# Reshaping a minibinder against 7457_t:CDS:1

The starting design was a 67-residue minibinder directed at 7457_t:CDS:1, a protein from Dentiscutata erythropus; the target sequence used here may be just one domain of it. All structures and outcomes below came from computation, and none was measured in an experiment.

Target sequence: MTTLTFNDRVNTAVSIVTEQYPDAKLYESDAKATGGPTTDPDKINEMTVKFQNVNNSTVIIKEISPGKFGKPELVDAPLLEDVVIQWPMDLSRANQLKEAAGFKEPYTTVNLRNPLGPQKGNPLLIFGNGSSQFVFVDTVTGKVTTGN

Starting binder sequence: MKTIRELLKDFKHVFLEYDKKYVYVILPDGTELKMPLKEFKKIFPEAGRPTDEQIDKLADYLEKQLQ

The predicted pose of the binder on its target:
């Protein structure tokens, strides 16, 4: 298999980081469109993955080529939302739901995280277009919303 | 134009980036502000969901830095 899904690449990062940092837990994944704005989720690459670690620290790992990650880096900074334990949706499905809800504009970023802030919620796949416009797909319910 | 405090009320659309010395706060309008990690940890000493009081303290810090 030479093509990896968004979730495959997140899980690869988890495997690498937890080998060195056994208590690290997934917090956020951020990925960017290769070659500029796209409507094709297979063009989303350049992933950075952040983990909540012990002692209120963070581990960050960056994709250096598709499916290959660099060295985990420890940062002495706390993360401000819940860890992501389960997100039952891959990027292709989230893109499908986004388009079905009428949001068909090209995007440059995709972010996986829990909602930041005081209110708990389900993990989101968040599509960004380089402006302040975001489309949020709830990975549990499939509900599509916008930030503005 | 919204103030930093007004933008931080929409905290779910804030993004945080980290390096070893700084935290970069990306506001919902795309504005990027930088603060020393040491100052960030005074407001957020522990990992986990922030309180409204902590978000107000972040706004206080960032607004003061622009004066």
């Amino acid at each position: 298999m030479t093509t990896l899904t968004f979730n495959d690449r997140v899980n690869t990062a988890v495997s690498i980081v937890t080998e060195q940092y056994p208590d690290a837990k997934l917090y956020e994944s951020d990925a960017k469109a290769t070659g500029g704005p796209t409507t094709d989720p297979d063009k989303i690459n350049e992933m950075t993955v952040k983990f909540q670690n012990v002692n209120n620290s963070t581990v960050i790992i960056k994709e250096i080529s598709p499916g290959k990650f660099g060295k985990p880096e420890l940062v002495d900074a706390p993360l401000l939302e819940d860890v992501v334990i389960q997100w039952p949706m891959d990027l292709s499905r989230a893109n499908q739901l986004k388009e079905a809800a009428g949001f068909k504009e090209p995007y440059t970023t995709v972010n996986l995280r829990n909602p930041l802030g005081p209110q708990k919620g389900n993990p989101l796949l968040i599509f960004g277009n380089g402006s302040s416009q975001f489309v949020f797909v709830d990975t549990v319910t499939g509900k599509v919303t916008t930030g503005n | 134009m919204k103030t930093i405090r007004e933008l931080l009320k929409d905290f779910k659309h804030v993004f945080l980036e980290y390096d070893k010395k700084y935290v970069y706060v990306i506001l919902p309008d795309g504005t990027e502000l930088k603060m020393p990690l040491k100052e960030f940890k005074k407001i957020f000493p522990e990992a986990g969901r922030p309180t409204d009081e902590q978000i107000d303290k972040l706004a206080d810090y960032l607004e003061k830095q622009l004066q």

The binder laid its first strand and the preceding loop across the target. Its Phe15 rested on target Asn111, Arg113 and Phe134, while backbone hydrogen bonds tied that loop to target Arg113 and Leu116. Binder Leu16, Phe40, Phe44 and Pro50 gathered around target Leu80, and binder Tyr18 lay along the same target loop. Salt bridges joined binder Glu17, Lys41 and Arg49 to target Lys50, Asp76 and Asp82, respectively.

Each new design made one or more replacements in the incumbent, the best binder so far, and was compared with it.

## Threonine 51 to tyrosine

Replacing threonine 51 with tyrosine left predicted affinity about the same. This binder loop residue had only grazed target Pro118, and the larger ring found no lasting partner. The starting design remained the incumbent.

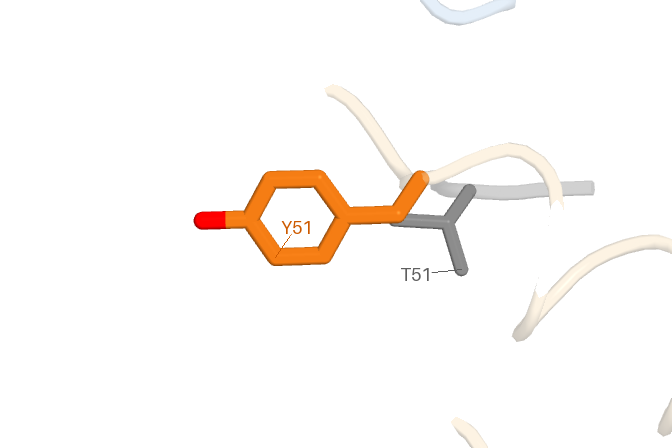
Threonine 51 to tyrosine, with the old side chain gray and the new one orange; target residues, blue in these close-ups, are too distant to appear here. Only one of the repeated predictions is pictured each time, with dashes for its possible hydrogen bonds; the text goes by what most predictions agree on, which may be fewer bonds.

## Aspartate 19 to histidine, arginine 49 to leucine, proline 50 to asparagine

Aspartate 19 to histidine, arginine 49 to leucine and proline 50 to asparagine were together predicted to be harmless, but no better, and were not kept. Binder loop position 19 hardly met the target in either form. Leu49 gave up arginine's salt bridge to target Asp82 and touched only target Lys120. Asn50 left target Leu80 but hydrogen-bonded to the backbone of target Gly117. Gains may have offset losses, though the combination hid each replacement's share.

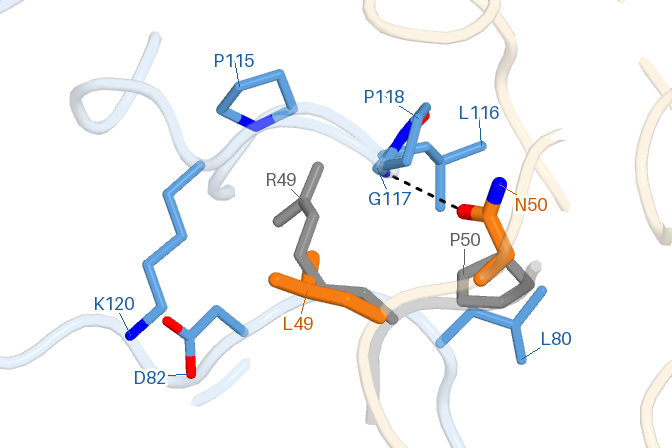
Arginine 49 to leucine and proline 50 to asparagine, near target Leu80, Asp82, Gly117 and Lys120.

## Glutamate 46 to asparagine

The predicted effect of glutamate 46 to asparagine was neutral. In this binder loop, glutamate had brushed target Asn56 and Pro78, whereas asparagine formed a hydrogen bond with Asn56. Such bonds often gain little because they replace bonds to water. The incumbent stood.

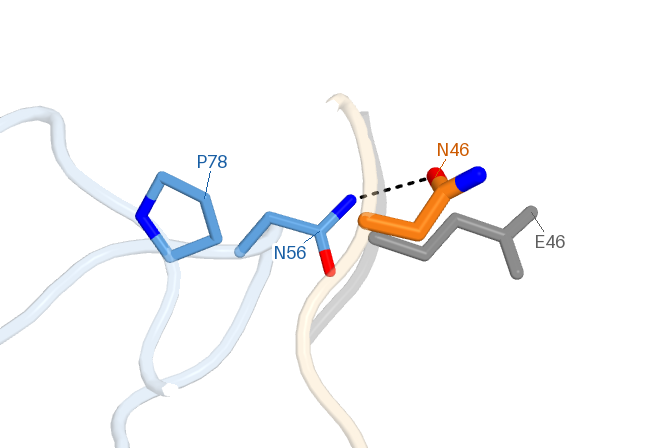
Glutamate 46 to asparagine, beside target Asn56 and Pro78.

## Phenylalanine 11 to methionine

With phenylalanine 11 changed to methionine, computed binding went up. The ring, in the loop before the binder's first strand, had touched target Leu80, Leu116 and Gly117; methionine kept only the last two. No added contact explained the gain, although a flexible nonpolar chain might settle against that target loop more easily. This design became the incumbent.

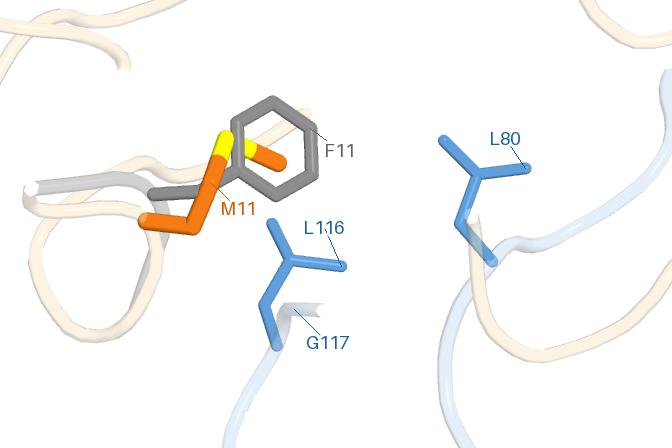
Phenylalanine 11 to methionine, with target Leu80, Leu116 and Gly117.

## Glutamate 17 to glutamine, aspartate 19 to threonine, lysine 41 to aspartate

Combining glutamate 17 to glutamine, aspartate 19 to threonine and lysine 41 to aspartate was computed to be unfavorable. The binder could no longer be placed reliably, so its new contacts were unknown. Previously, Glu17 on its first strand had paired with target Lys50 while lying near target Asp30, Asp19 had skimmed target Val75, and Lys41 on its second helix had paired with target Asp76. Removing one charge and reversing another plausibly disrupted both salt bridges, but no replacement was tested alone. All were dropped.

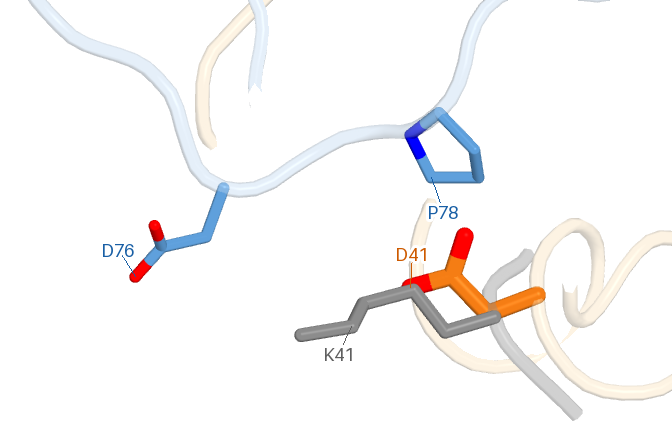
Lysine 41 to aspartate, with target Asp76 and Pro78.

## Histidine 13 to serine

Predicted affinity held steady when histidine 13 became serine. The binder's loop histidine had lain against target Phe134, Phe136 and Gly147. Serine retained Phe134 and hydrogen-bonded to the backbone of target Asn148, while binder Lys12 picked up Phe136. The ring seemed dispensable, but the incumbent was unchanged.

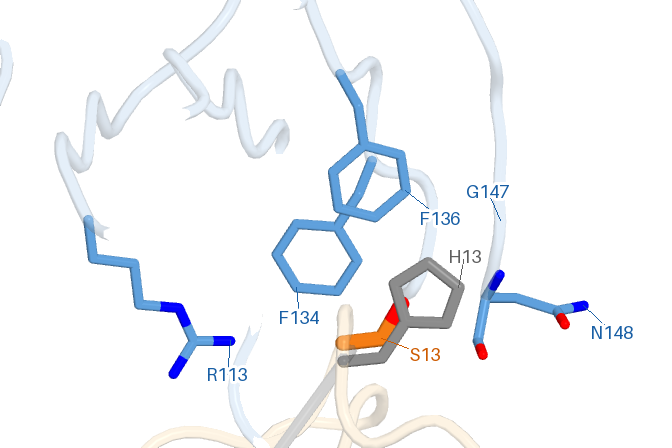
Histidine 13 to serine, near target Phe134, Phe136, Gly147 and Asn148.

## Lysine 57 to arginine

Lysine 57 to arginine made no appreciable difference to computed binding. Neither side chain on the binder's third helix engaged the target consistently, and the charge was conserved. Lysine stayed.

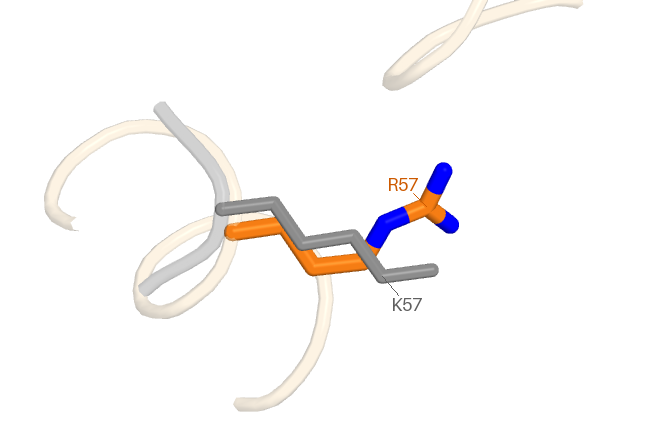
Lysine 57 to arginine, with no target residue near enough to draw.

## Phenylalanine 15 to isoleucine

Predicted affinity fell with phenylalanine 15 to isoleucine. From the binder's first strand, the ring had spanned target Asn111, Arg113, Ile126 and Phe134, whereas isoleucine reached only Phe134. The shorter, branched side chain apparently covered too little of this patch and offered nothing in exchange. It was discarded.

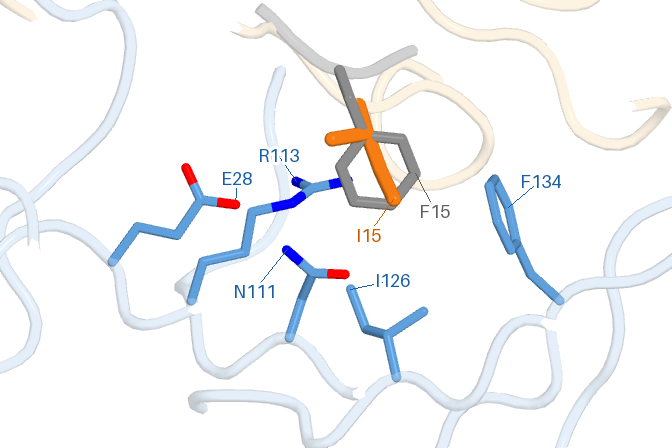
Phenylalanine 15 to isoleucine, facing target Asn111, Arg113, Ile126 and Phe134.

## Phenylalanine 15 to arginine

Phenylalanine 15 to arginine had a neutral predicted effect. The binder's arginine abandoned the ring's packing and formed a salt bridge with target Asp30, despite approaching the positive target Lys50. That new pairing may have compensated for the lost surface. With no net gain, the incumbent kept phenylalanine.

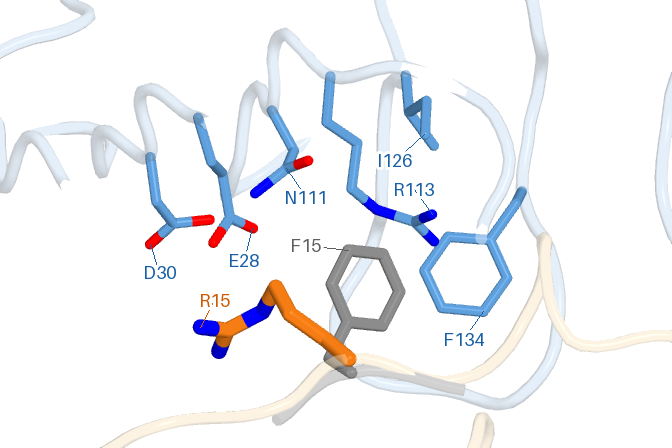
Phenylalanine 15 to arginine, with target Glu28, Asp30, Arg113 and Phe134.

## Leucine 37 to tyrosine, phenylalanine 40 to histidine, isoleucine 55 to methionine

Computed binding went down for the design carrying leucine 37 to tyrosine, phenylalanine 40 to histidine and isoleucine 55 to methionine. On the binder's second helix, Tyr37 extended leucine's contact with target Ala77 to Val75 and Asp76, and His40 still met target Pro78 and Leu80. Position 55, on the third helix, remained at the fringe of target Pro118. Polar histidine may have suited its nonpolar neighbors poorly, but the cause was not isolated. None was retained.

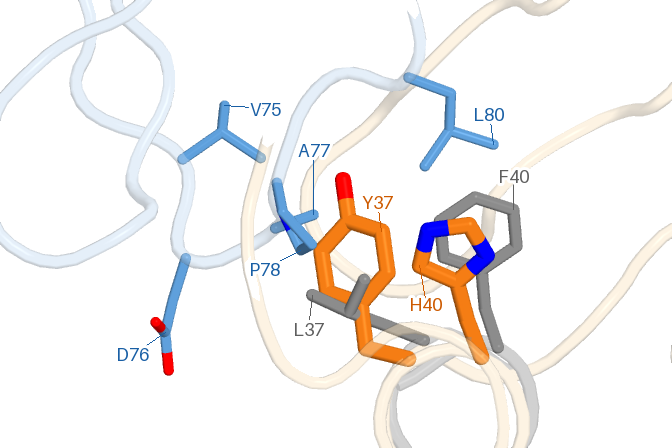
Leucine 37 to tyrosine and phenylalanine 40 to histidine, along target Val75, Asp76, Ala77, Pro78 and Leu80.

## Leucine 16 to valine

Shortening leucine 16 to valine was predicted to be harmful. Leucine on the binder's first strand had nestled against target Leu80 and Leu116, which valine scarcely reached. The missing carbon probably loosened this hydrophobic cluster, and the incumbent kept leucine.

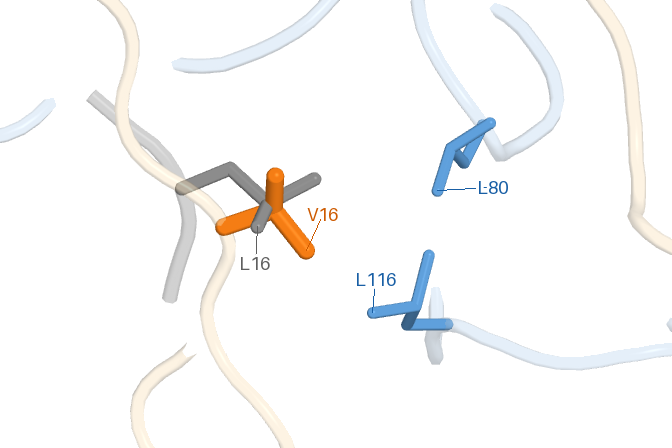
Leucine 16 to valine, opposite target Leu80 and Leu116.

## Histidine 13 to serine, methionine 35 to isoleucine, leucine 37 to isoleucine

Histidine 13 to serine, methionine 35 to isoleucine and leucine 37 to isoleucine together raised predicted affinity. Binder Ser13 again kept target Phe134, with binder Lys12 taking up target Phe136. Position 35, on the binder's third strand, had no stable target contact before or after, and Ile37 met target Ala77 as leucine had. Serine alone had been neutral, suggesting a role for the isoleucines or the combination, though the contacts revealed no clear cause. All three entered the new incumbent.

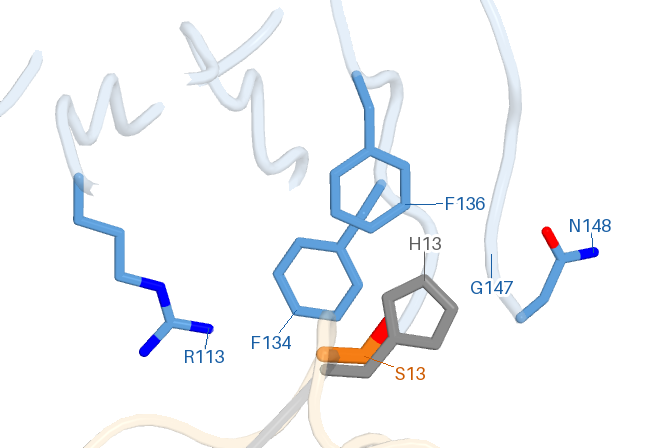
Histidine 13 to serine, beside target Arg113, Phe134 and Phe136.

## Phenylalanine 15 to leucine

The predicted effect of phenylalanine 15 to leucine was strongly negative. The binder's leucine retained target Asn111 and Phe134 but lost Arg113 and Ile126, and binder Glu17 now lay near the like charge of target Glu28. As with isoleucine, packing shrank without a compensating salt bridge, although that did not explain why this loss was larger. The design was rejected.

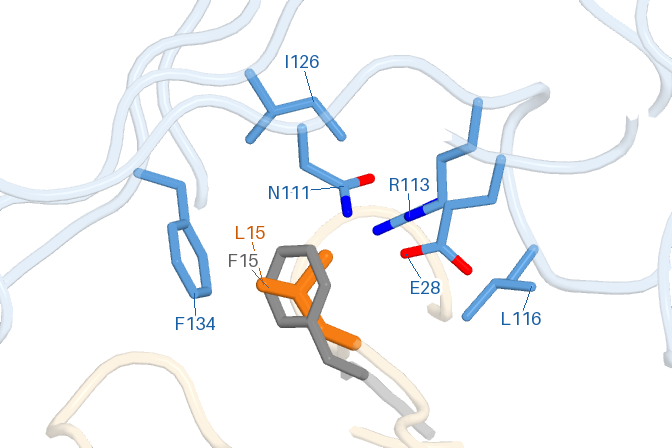
Phenylalanine 15 to leucine, among target Glu28, Asn111, Arg113, Ile126 and Phe134.

## Arginine 49 to isoleucine

Arginine 49 to isoleucine lowered computed binding. The binder's loop arginine had paired with target Asp82 and stretched along target Gly117 through Lys120. Isoleucine touched Asp82, Pro118 and Lys120 but had no charge to offer. The lost salt bridge may have mattered, yet leucine had been tolerated here alongside other replacements, so the cost probably depended on shape or context. Arginine stayed.

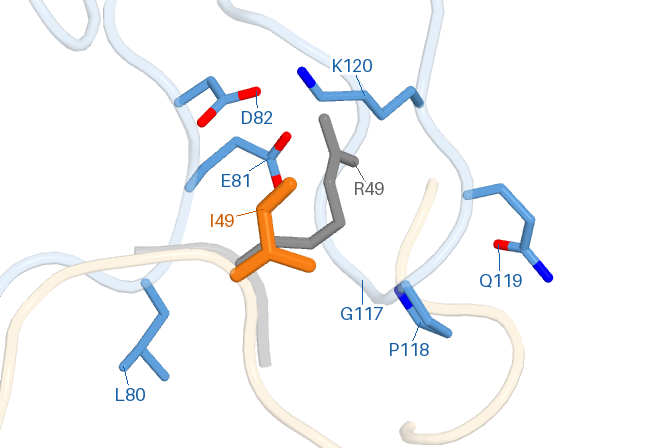
Arginine 49 to isoleucine, with target Asp82, Gly117, Pro118, Gln119 and Lys120.

## Methionine 11 to glutamine, aspartate 19 to isoleucine, aspartate 29 to glutamine

Together, methionine 11 to glutamine, aspartate 19 to isoleucine and aspartate 29 to glutamine were computed to be unfavorable. Binder Gln11 kept methionine's contacts and added target Pro115, Gln119 and backbone hydrogen bonds. Binder loop positions 19 and 29 lost faint contacts with target Val75 and Ser132, respectively. Burying a polar amide or removing two negative charges could have been costly, but these possibilities were not separated. The incumbent held.

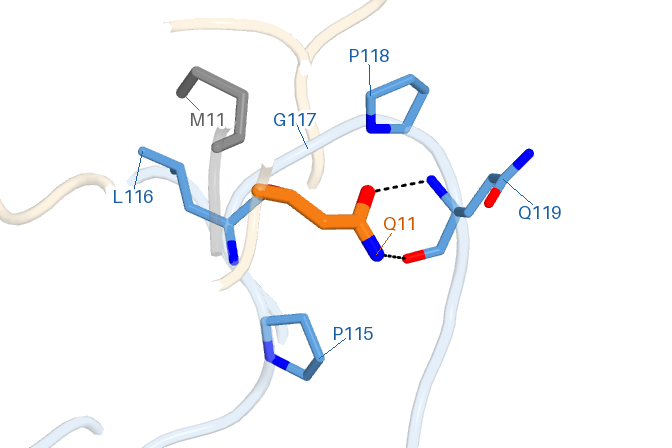
Methionine 11 to glutamine, against target Pro115, Leu116, Gly117 and Gln119.

## Phenylalanine 15 to tyrosine

Changing phenylalanine 15 to tyrosine reduced predicted affinity. The binder's tyrosine only skimmed target Glu28 and Arg113, and binder Met11 lost its packing against target Leu116 and Gly117. The added hydroxyl seemingly displaced the ring without supplying a strong new interaction. Phenylalanine was retained.

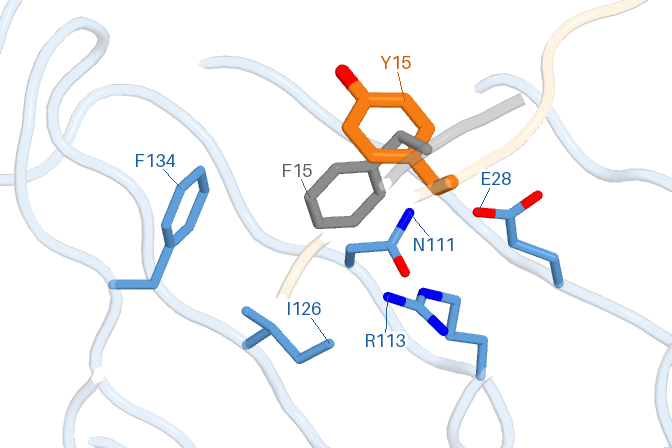
Phenylalanine 15 to tyrosine, near target Glu28, Arg113, Ile126 and Phe134.

## Proline 28 to serine

Computed binding went up sharply with proline 28 to serine. Both residues in this binder loop made only glancing contact with target Ser132 and Phe134, so direct contacts did not explain the gain. Releasing proline's backbone constraint may have let the binder settle differently: its Tyr18 gained packing on target Pro78 and its Lys41 on target Asp76, while its Ala47 left Pro78. This design became the incumbent.

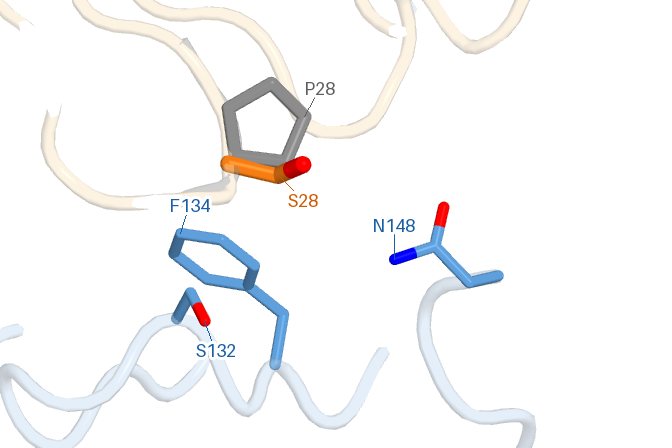
Proline 28 to serine, near target Ser132, Phe134 and Asn148.

## Proline 50 to tryptophan

Proline 50 to tryptophan was predicted to be very harmful. The binder's loop still touched target Leu80 and Gly117, but binder Tyr18 lost packing against target Val75 and Pro78, and binder Pro45 lost a backbone hydrogen bond to target Asn56. Since the smaller asparagine had been tolerated in combination, tryptophan's bulk was the likely problem. Proline stayed.

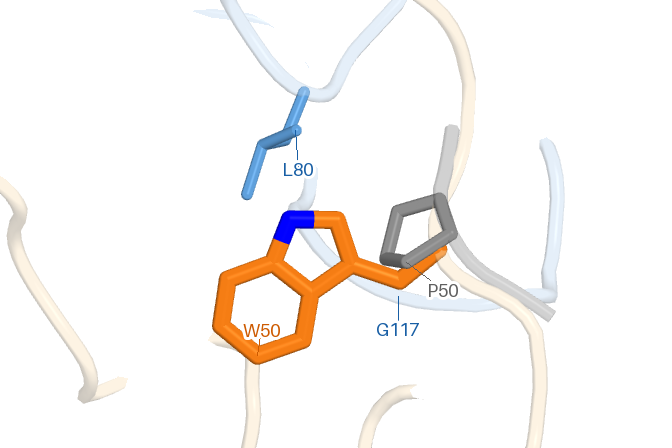
Proline 50 to tryptophan, against target Leu80 and Gly117.

## The final design

The best design carried phenylalanine 11 to methionine, histidine 13 to serine, proline 28 to serine, methionine 35 to isoleucine and leucine 37 to isoleucine. Its predicted binding was far better than that of the start, and its interface was modelled with confidence.

Final binder sequence: MKTIRELLKDMKSVFLEYDKKYVYVILSDGTELKIPIKEFKKIFPEAGRPTDEQIDKLADYLEKQLQ

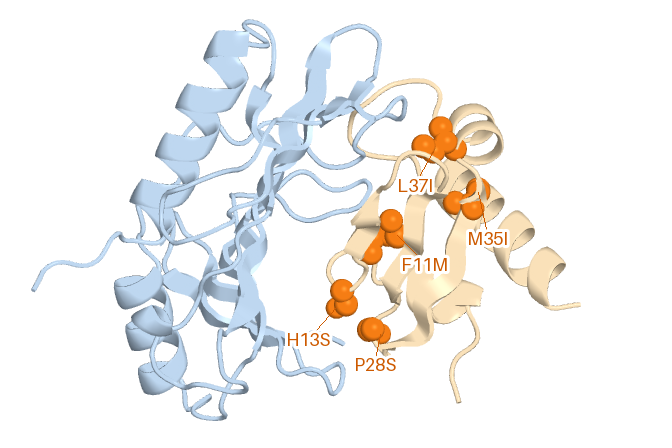
The final complex, with the target pale blue, the binder pale orange and the side chains that differ from the start as orange spheres.

## What the predictions favor

The predictions favored nonpolar packing around target Leu80 and Leu116, supplied by binder Met11, Leu16, Phe40, Phe44 and Pro50, with binder Tyr18 along the target's Val75 to Leu79 stretch. Position 16 needed leucine's reach, and position 11 did better with methionine than phenylalanine. At binder position 15, phenylalanine suited the patch around target Arg113 and Phe134; only arginine, pairing with target Asp30, matched it.

Positive side chains at binder positions 41 and 49 complemented target Asp76 and Asp82, although neither salt bridge was shown to be essential. Serine was strongly preferred over proline at binder position 28, and Ser13, Ile35 and Ile37 were favored as a set.

The predictions argued against isoleucine, leucine or tyrosine at binder position 15, valine at 16, isoleucine at 49 and bulky tryptophan at 50. Extra contacts alone were a poor guide, and the replacements at peripheral positions 46, 51 and 57 brought no computed benefit.